# Shaping a nanobody against a LexA DNA-binding domain protein

The target is a LexA repressor DNA-binding domain-containing protein from an unclassified Streptomyces.

Target sequence: MSADGPRYLTDRQEQIAKVIVEWTDLYGYPPTVREIGAAVGLRSPATVAHHLQIMESKGVLSRVPGRHRSYQVHRL

Starting nanobody, numbered sequentially along its chain: QLQLVESGGGLVQAGGSLRLSCTASGSTGAMGWFRQGPGKEREFVAYISSDGGLTYYADSVKGRFTISRDNAKNTLYLQMNSLKSEDTAVYYCAAATRRYSGSRVWGKGTRVTVSS

Predicted starting complex, target first:
């Protein structure tokens, strides 16, 4: 997200959002936490999950609890 | 409207290398390579983000294949090294469009045959 939206994201969180959106457009389904991490260069699933939790709390994305491929970025 | 044309496929010895190219008729979002081997379902090979900064590979090709793109030329590449017989497949270029969510375009494919 190159311009300010209604919610601020860090550079890492913008990369994560970009991967989720662009991966889903290409594959037809969202990436897993592991796939997000590999794509953005984060080796720790806990670090990726932490970013995703922050983004979720800001309303930038949502998920279905217990599903690996359920992250959706909300386009504003 | 958007068109993708793959090239660079052919016959190669096991252990050899090939470089595939895919030229898009215009700018694209994320791009990727997929392949379909004989009697198999089409499978993911490699992904690259729209600006080229983020990549991901299927485990079966990691360390052997390198995806890249040149956005000035609207061209996607796949450098394939240390080829194995199981890499034999038709390789397809795919590109996401930014205009329509979930929209993507496929090339017609280029055949790669790896002989022993």
């Amino acid at each position: 997200m190159s311009a300010d939206g209604p919610r601020y994201l860090t550079d890492r969180q913008e990369q994560i959002a970009k991967v989720i959106v662009e991966w889903t457009d290409l594959y037809g389904y969202p990436p897993t936490v592991r796939e997000i991490g590999a794509a953005v260069g984060l080796r720790s699933p806990a670090t990726v999950a932490h970013h995703l939790q922050i983004m979720e709390s800001k309303g930038v994305l949502s998920r279905v609890p217990g599903r690996h491929r359920s992250y959706q970025v909300h386009r504003l | 409207q958007l068109q993708l044309v793959e090239s660079g496929g052919g016959l190669v010895q096991a252990g050899g290398s090939l470089r595939l190219s895919c030229t898009a008729s215009g700018s694209t979002g994320a791009m990727g390579w997929f392949r379909q081997g004989p009697g198999k379902e089409r499978e993911f090979v490699a992904y690259i983000s729209s600006d080229g900064g983020l990549t991901y590979y299927a485990d079966s090709v990691k360390g052997r294949f390198t995806i890249s793109r040149d956005n000035a030329k609207n061209t996607l590449y796949l450098q394939m090294n240390s080829l194995k017989s199981e890499d034999t497949a038709v390789y397809y270029c795919a590109a996401a469009t930014r205009r329509y969510s979930g929209s993507r375009v496929w090339g017609k494919g280029t055949r790669v045959t790896v002989s022993s």

All structures and binding outcomes described here are computational predictions, and none has been measured.

## CDR3 and CDR2

The first variant, A95R/T97F, gives a predicted loss against the starting nanobody. It puts a long cation and an aromatic ring near the beginning of CDR3, the binder's third antigen-binding loop. Neither design can be placed reliably on the target, so contacts cannot explain the result. The start remains the running best.

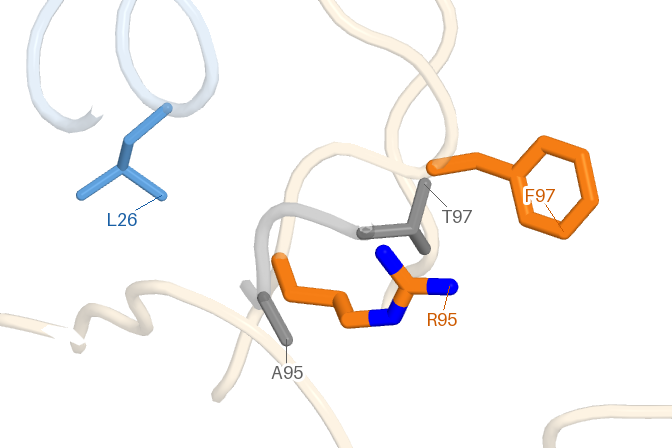
Binder mutations A95R/T97F near target L26, with old side chains in gray, new ones in orange and target residues in blue. In every panel, a dashed line is a polar contact in that particular model; a bond that most other predictions lack is treated as absent in the text.

S50N/R104V also brings a predicted loss. A CDR2 hydroxyl becomes an amide, and a charged residue late in CDR3 becomes small and hydrophobic. The placement is still uncertain, and the two effects cannot be separated.

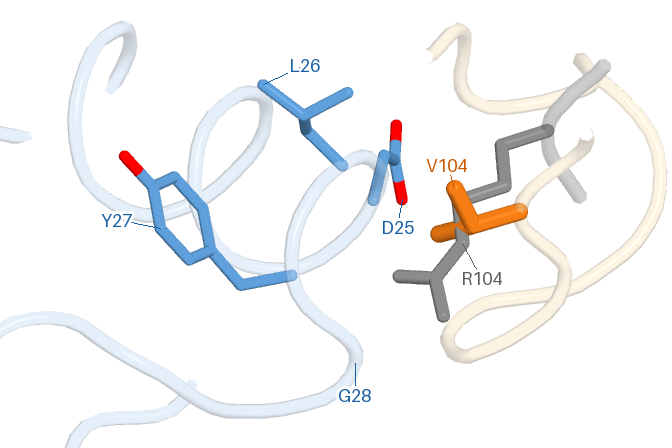
Binder mutation R104V beside target D25, L26, Y27 and G28.

A95F alone produces a predicted loss, again without a dependable model of the complex. Both bulky replacements at binder position 95 have now appeared in losing variants, which may mean that space there is limited.

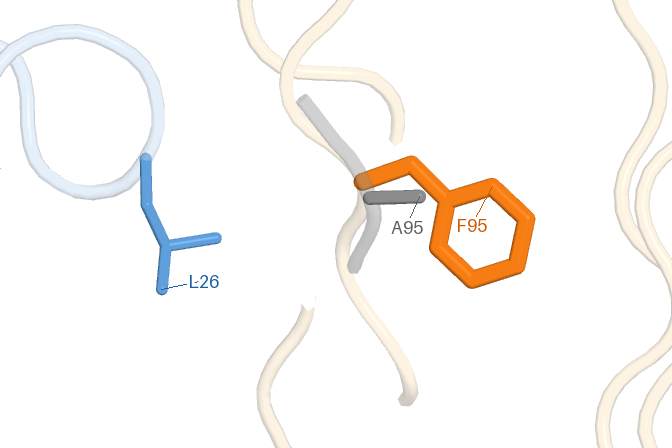
Binder mutation A95F near target L26.

T97I yields a predicted gain and becomes the running best. Isoleucine keeps threonine's branched shape while replacing its hydroxyl with hydrocarbon. The nanobody now adopts a credible position on the target, yet its I97 makes no consistent contact there. The benefit is plausibly indirect, through the shape of CDR3.

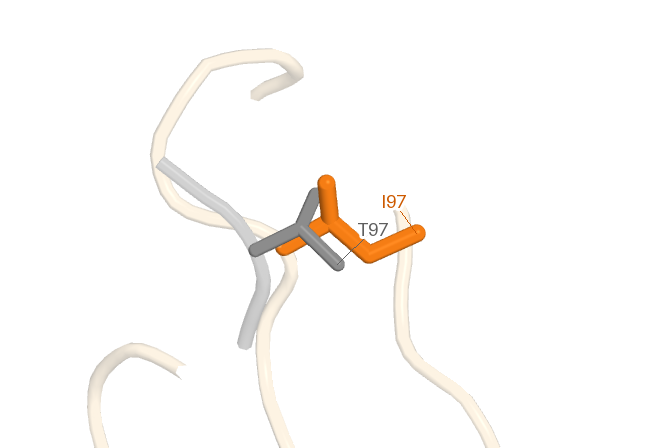
Binder mutation T97I, with no target residue close enough to draw.

At the same position, I97W causes a large predicted loss. With it, the placement becomes uncertain again. Since the isoleucine had no lasting target contact to give up, a possible reading is that the loop accommodates a compact hydrophobic group better than a broad ring.

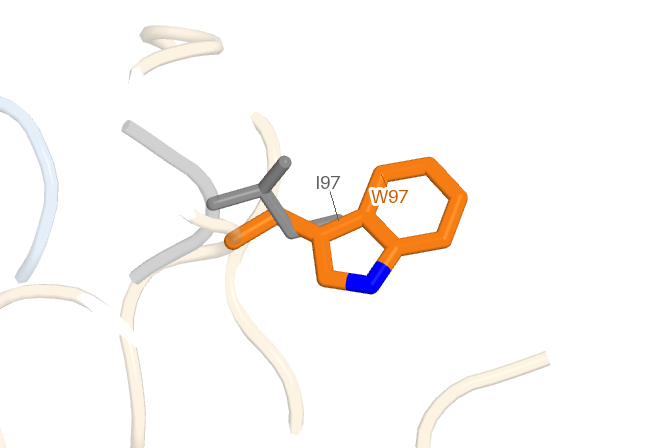
Binder mutation I97W, with no target residue within drawing range.

D51T/R104S comes out as a predicted loss. In the running best, binder D51 forms a salt bridge with target K18, while binder R104 lies against target L26 and Y27 and hydrogen-bonds to their backbone. The variant has no trustworthy arrangement to compare. Threonine cannot supply the charge that pairs with the lysine, a plausible cost, although neither mutation is tested alone.

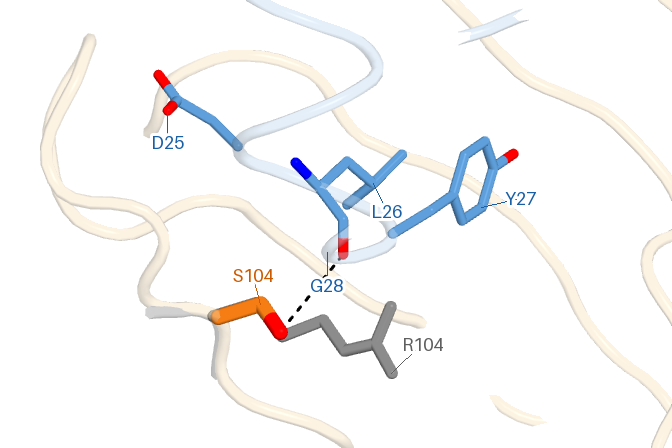
Binder mutation R104S beside target D25, L26, Y27 and G28.

A94S leads to a large predicted loss. The binder's alanine, at the base of CDR3, only grazes target L26, and the serine variant cannot be positioned with confidence. That faint contact hardly explains the result, but a hydroxyl may be unwelcome in a tight, nonpolar spot.

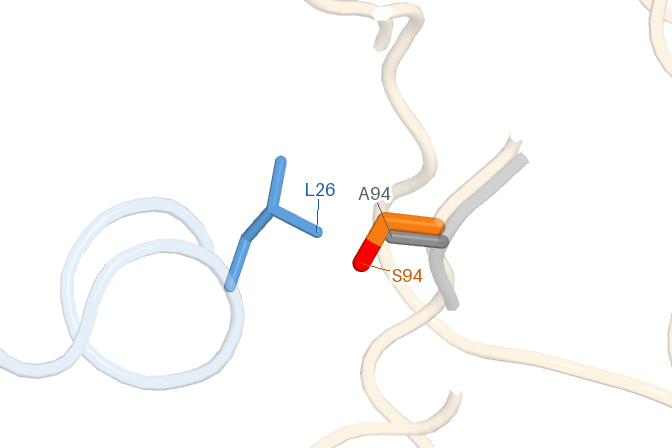
Binder mutation A94S near target L26.

With S50R/R104W, the predicted loss is large. Binder S50 had hydrogen-bonded to target E22 through both side-chain and backbone interactions, and binder R104 had engaged the backbone of target L26 and Y27. No reliable complex emerges afterward. Arginine might seem a good partner for glutamate, but it may be too long for a site that serine fits, and the rigid tryptophan could equally be responsible.

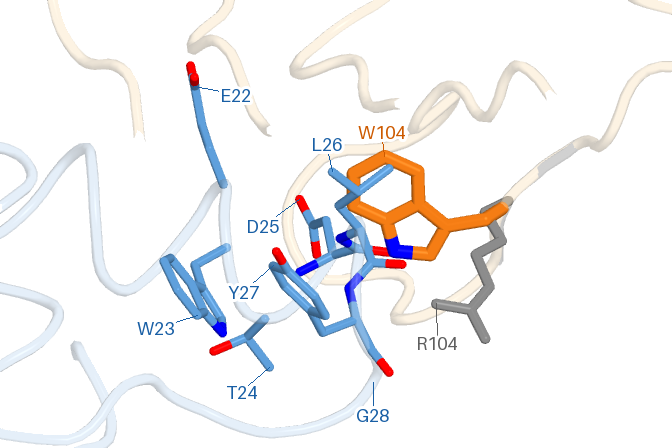
Binder mutation R104W, laid onto the earlier design's pose, beside target residues E22 through G28.

## The surface facing the target helix

Y47F/L54D/R104S delivers a predicted gain, and all three mutations join T97I in the running best. At binder position 47, just before CDR2, phenylalanine keeps tyrosine's contacts with target W23 and L26, suggesting that the hydroxyl is dispensable. Binder D54 still rests against target Q15 and V19, as leucine did, and adds a hydrogen bond to Q15 and a salt bridge to target K18. Binder S104 lets go of target Y27 but retains both packing and a backbone hydrogen bond with target L26.

CDR3 contacts shift too. Binder R99 gains a salt bridge to target E22, and binder Y100 gains contact with target V21 and a backbone hydrogen bond to target D25, while binder S101 loses a hydrogen bond to that aspartate. The new acid beside the target's lysine is an attractive explanation, but the credit belongs to the set. R104S has now appeared in both a loss and a gain, so its own effect is unknown.

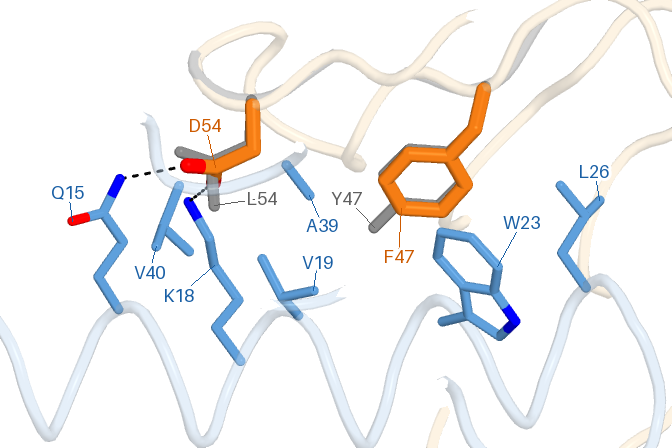
Binder mutations L54D and Y47F with target residues including Q15, K18, V19, W23 and L26.

S49R results in a large predicted loss. This CDR2 serine lightly brushes target K18 and E22, and with arginine the binding mode is unresolved. The longer side chain could crowd the helix or bring positive charge too near the lysine.

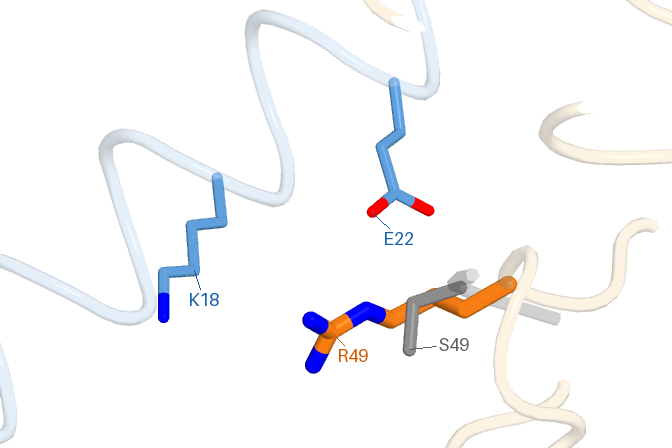
Binder mutation S49R near target K18 and E22.

For D51Q/S103N, the outcome is a large predicted loss. Binder Q51 still touches target K18, but the salt bridge is gone, as is the one from binder D54. Binder N103 preserves the serine's main-chain hydrogen bond with target D25. The contacts therefore point toward the missing charge at position 51, though the paired mutations leave this an inference.

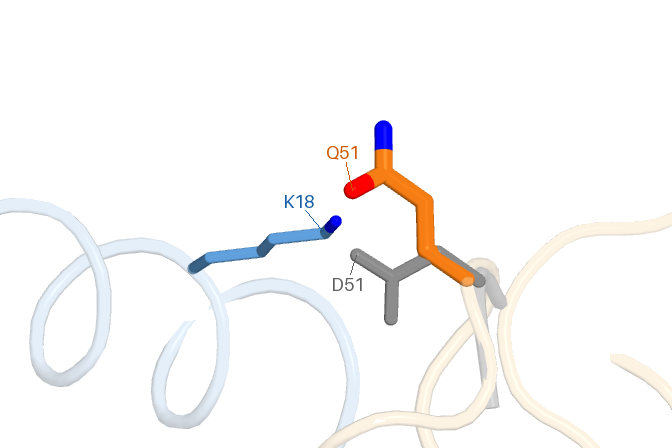
Binder mutation D51Q beside target K18.

## The CDR3 tip, CDR1 and neighboring positions

Y100T registers a predicted loss. The binder's tyrosine lay against target V21 and R75 and made backbone hydrogen bonds with target D25 and R75, whereas threonine holds no persistent contact. Binder R99 also loses its salt bridge to target E22, and binder S101 and S103 lose backbone hydrogen bonds to target D25. Binder A96 does pick up contact with target L26. The spread of these changes suggests that the ring helps hold the whole loop in place.

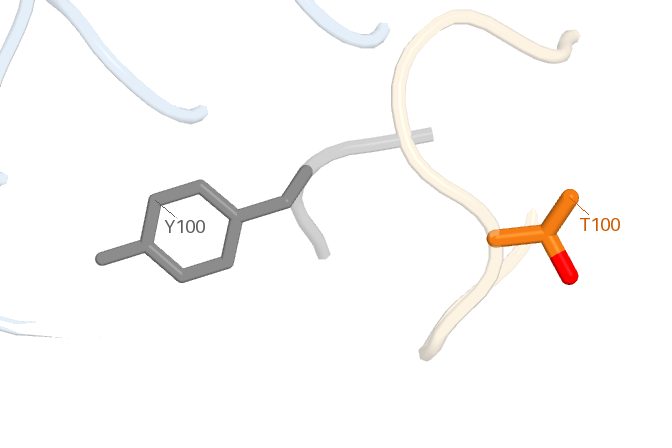
Binder mutation Y100T, with the old binder laid onto the new pose and no target residue near enough to draw.

G29Y/G53D gives a predicted gain and is carried into the running best. Neither glycine had engaged the target consistently. Now binder Y29 in CDR1 just reaches target E22, and binder D53 in CDR2 skims target K18. Packing also appears between binder F47 and target E22, and between binder D51 and target K18. Replacing glycines may steady the loops, and another acid may suit the lysine's surroundings even without a salt bridge, but neither contribution is isolated.

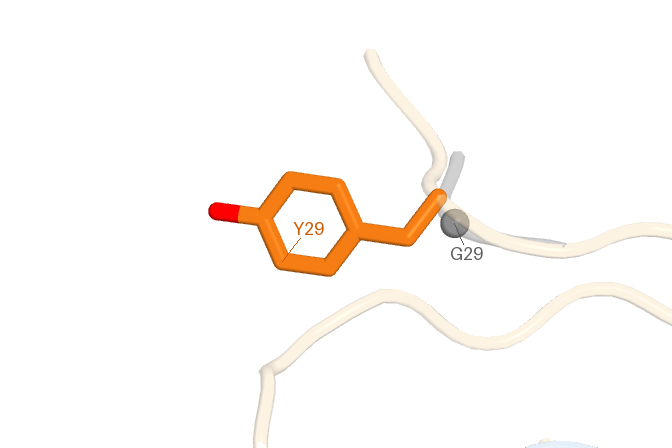
Binder mutation G29Y, with no target residue close enough to show.

G32Y incurs a large predicted loss. This binder glycine sits on the strand following CDR1, in marginal contact with target L26, and the tyrosine variant finds no convincing placement. A ring here probably takes up room needed by the target's leucine or by neighboring binder side chains.

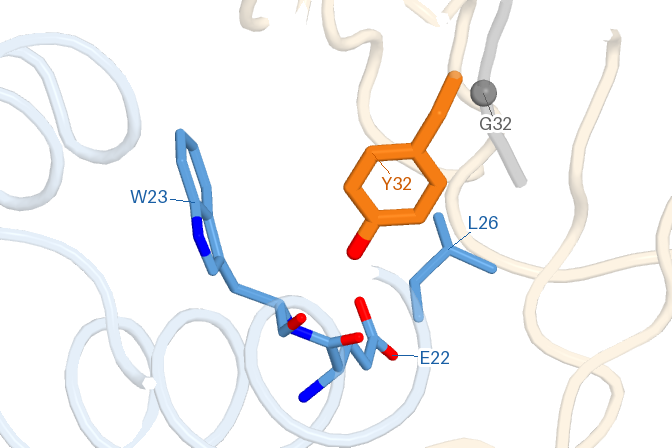
Binder mutation G32Y near target E22, W23 and L26.

## Around target E22

A large predicted loss follows F47N/R98Y/R99K. Beforehand, binder F47 nestles against target E22, W23, L26 and Y27, binder R98 grazes target D25, and binder R99 forms a salt bridge with target E22. The variant is too uncertainly placed to reveal new contacts. Lysine keeps the positive charge, so trading a well-packed ring for a small polar amide looks the likeliest cost, though any of the three mutations may contribute.

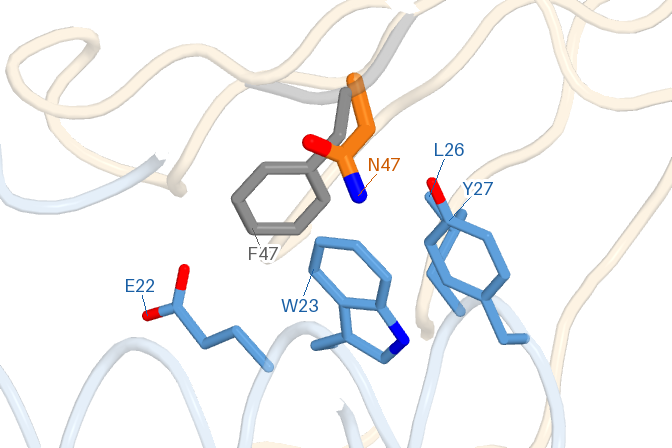
Binder mutation F47N, laid onto the earlier design's pose, with target E22, W23, L26 and Y27.

S49R/S50D/D51P likewise shows a large predicted loss. The original CDR2 stretch supplies light contacts from S49, hydrogen bonds from S50 to target E22 and a salt bridge from D51 to target K18. Its replacement yields no dependable complex. Chemistry suggests several problems: arginine already fared badly alone, aspartate would face another acid, and proline removes a charge while constraining the backbone.

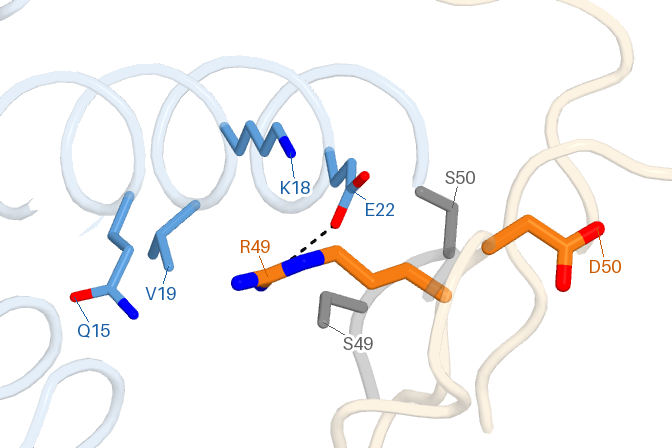
Binder mutations S49R and S50D near target Q15, K18, V19 and E22.

R99D produces a large predicted loss. The binder's arginine had leaned on target E22 and paired with its charge, whereas aspartate sits close to the like charges of target E22 and D25. Binder D51 loses its packing against target K18, and binder S103 loses its main-chain bond to target D25, although binder Y56 gains contact with target A39. Exchanging attraction for repulsion is the natural explanation.

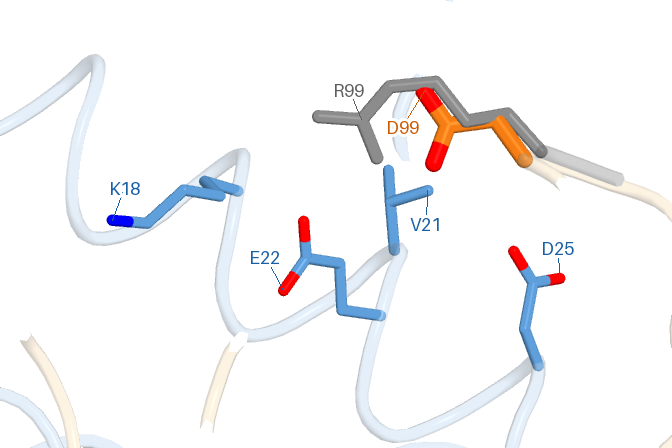
Binder mutation R99D with target K18, V21, E22 and D25.

## The whole interface

The best design overall carries G29Y/Y47F/G53D/L54D/T97I/R104S. It represents a large predicted gain over the start, and its interface is modelled with moderate confidence.

Final sequence: QLQLVESGGGLVQAGGSLRLSCTASGSTYAMGWFRQGPGKEREFVAFISSDGDDTYYADSVKGRFTISRDNAKNTLYLQMNSLKSEDTAVYYCAAAIRRYSGSSVWGKGTRVTVSS

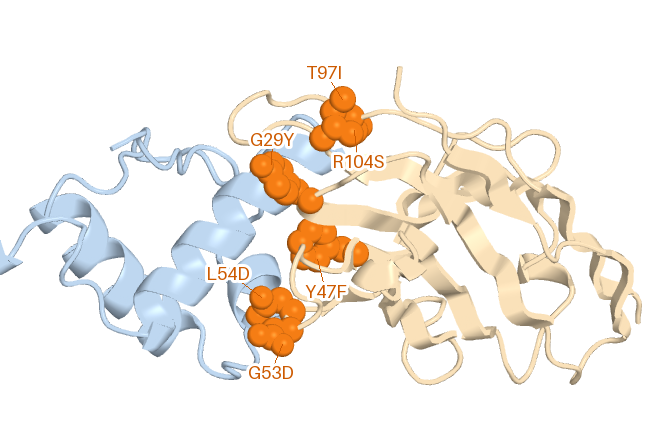
The final complex, with the target in pale blue, the binder in pale orange and side chains that differ from the start as orange spheres.

The predictions favor a binder that matches the changing chemistry along the target helix from Q15 to Y27. Target K18 calls for acids, supplied by binder D51 and D54. Target E22 suits a small hydrogen-bond donor at binder position 50 and a positive side chain at 99. The hydrophobic patch of target W23, L26 and Y27 is covered by aromatic rings from binder F34, F44, F47 and Y56, the last also reaching target E35 and A38.

In CDR3, the favored arrangement has an aromatic residue at 100 against target V21 and R75, backbone hydrogen bonds from binder residues 100 to 103 to target D25, and a donor such as serine at 104 for the backbone of target L26. Isoleucine is preferred at binder position 97, apparently for an indirect reason.

The predictions argue against bulky side chains at binder positions 32, 49 and 95, tryptophan at 97, serine at 94 and an acid at 99. They also favor keeping the ring at 100 and, on evidence from combined mutations only, the ring at 47 and the negative charge at 51.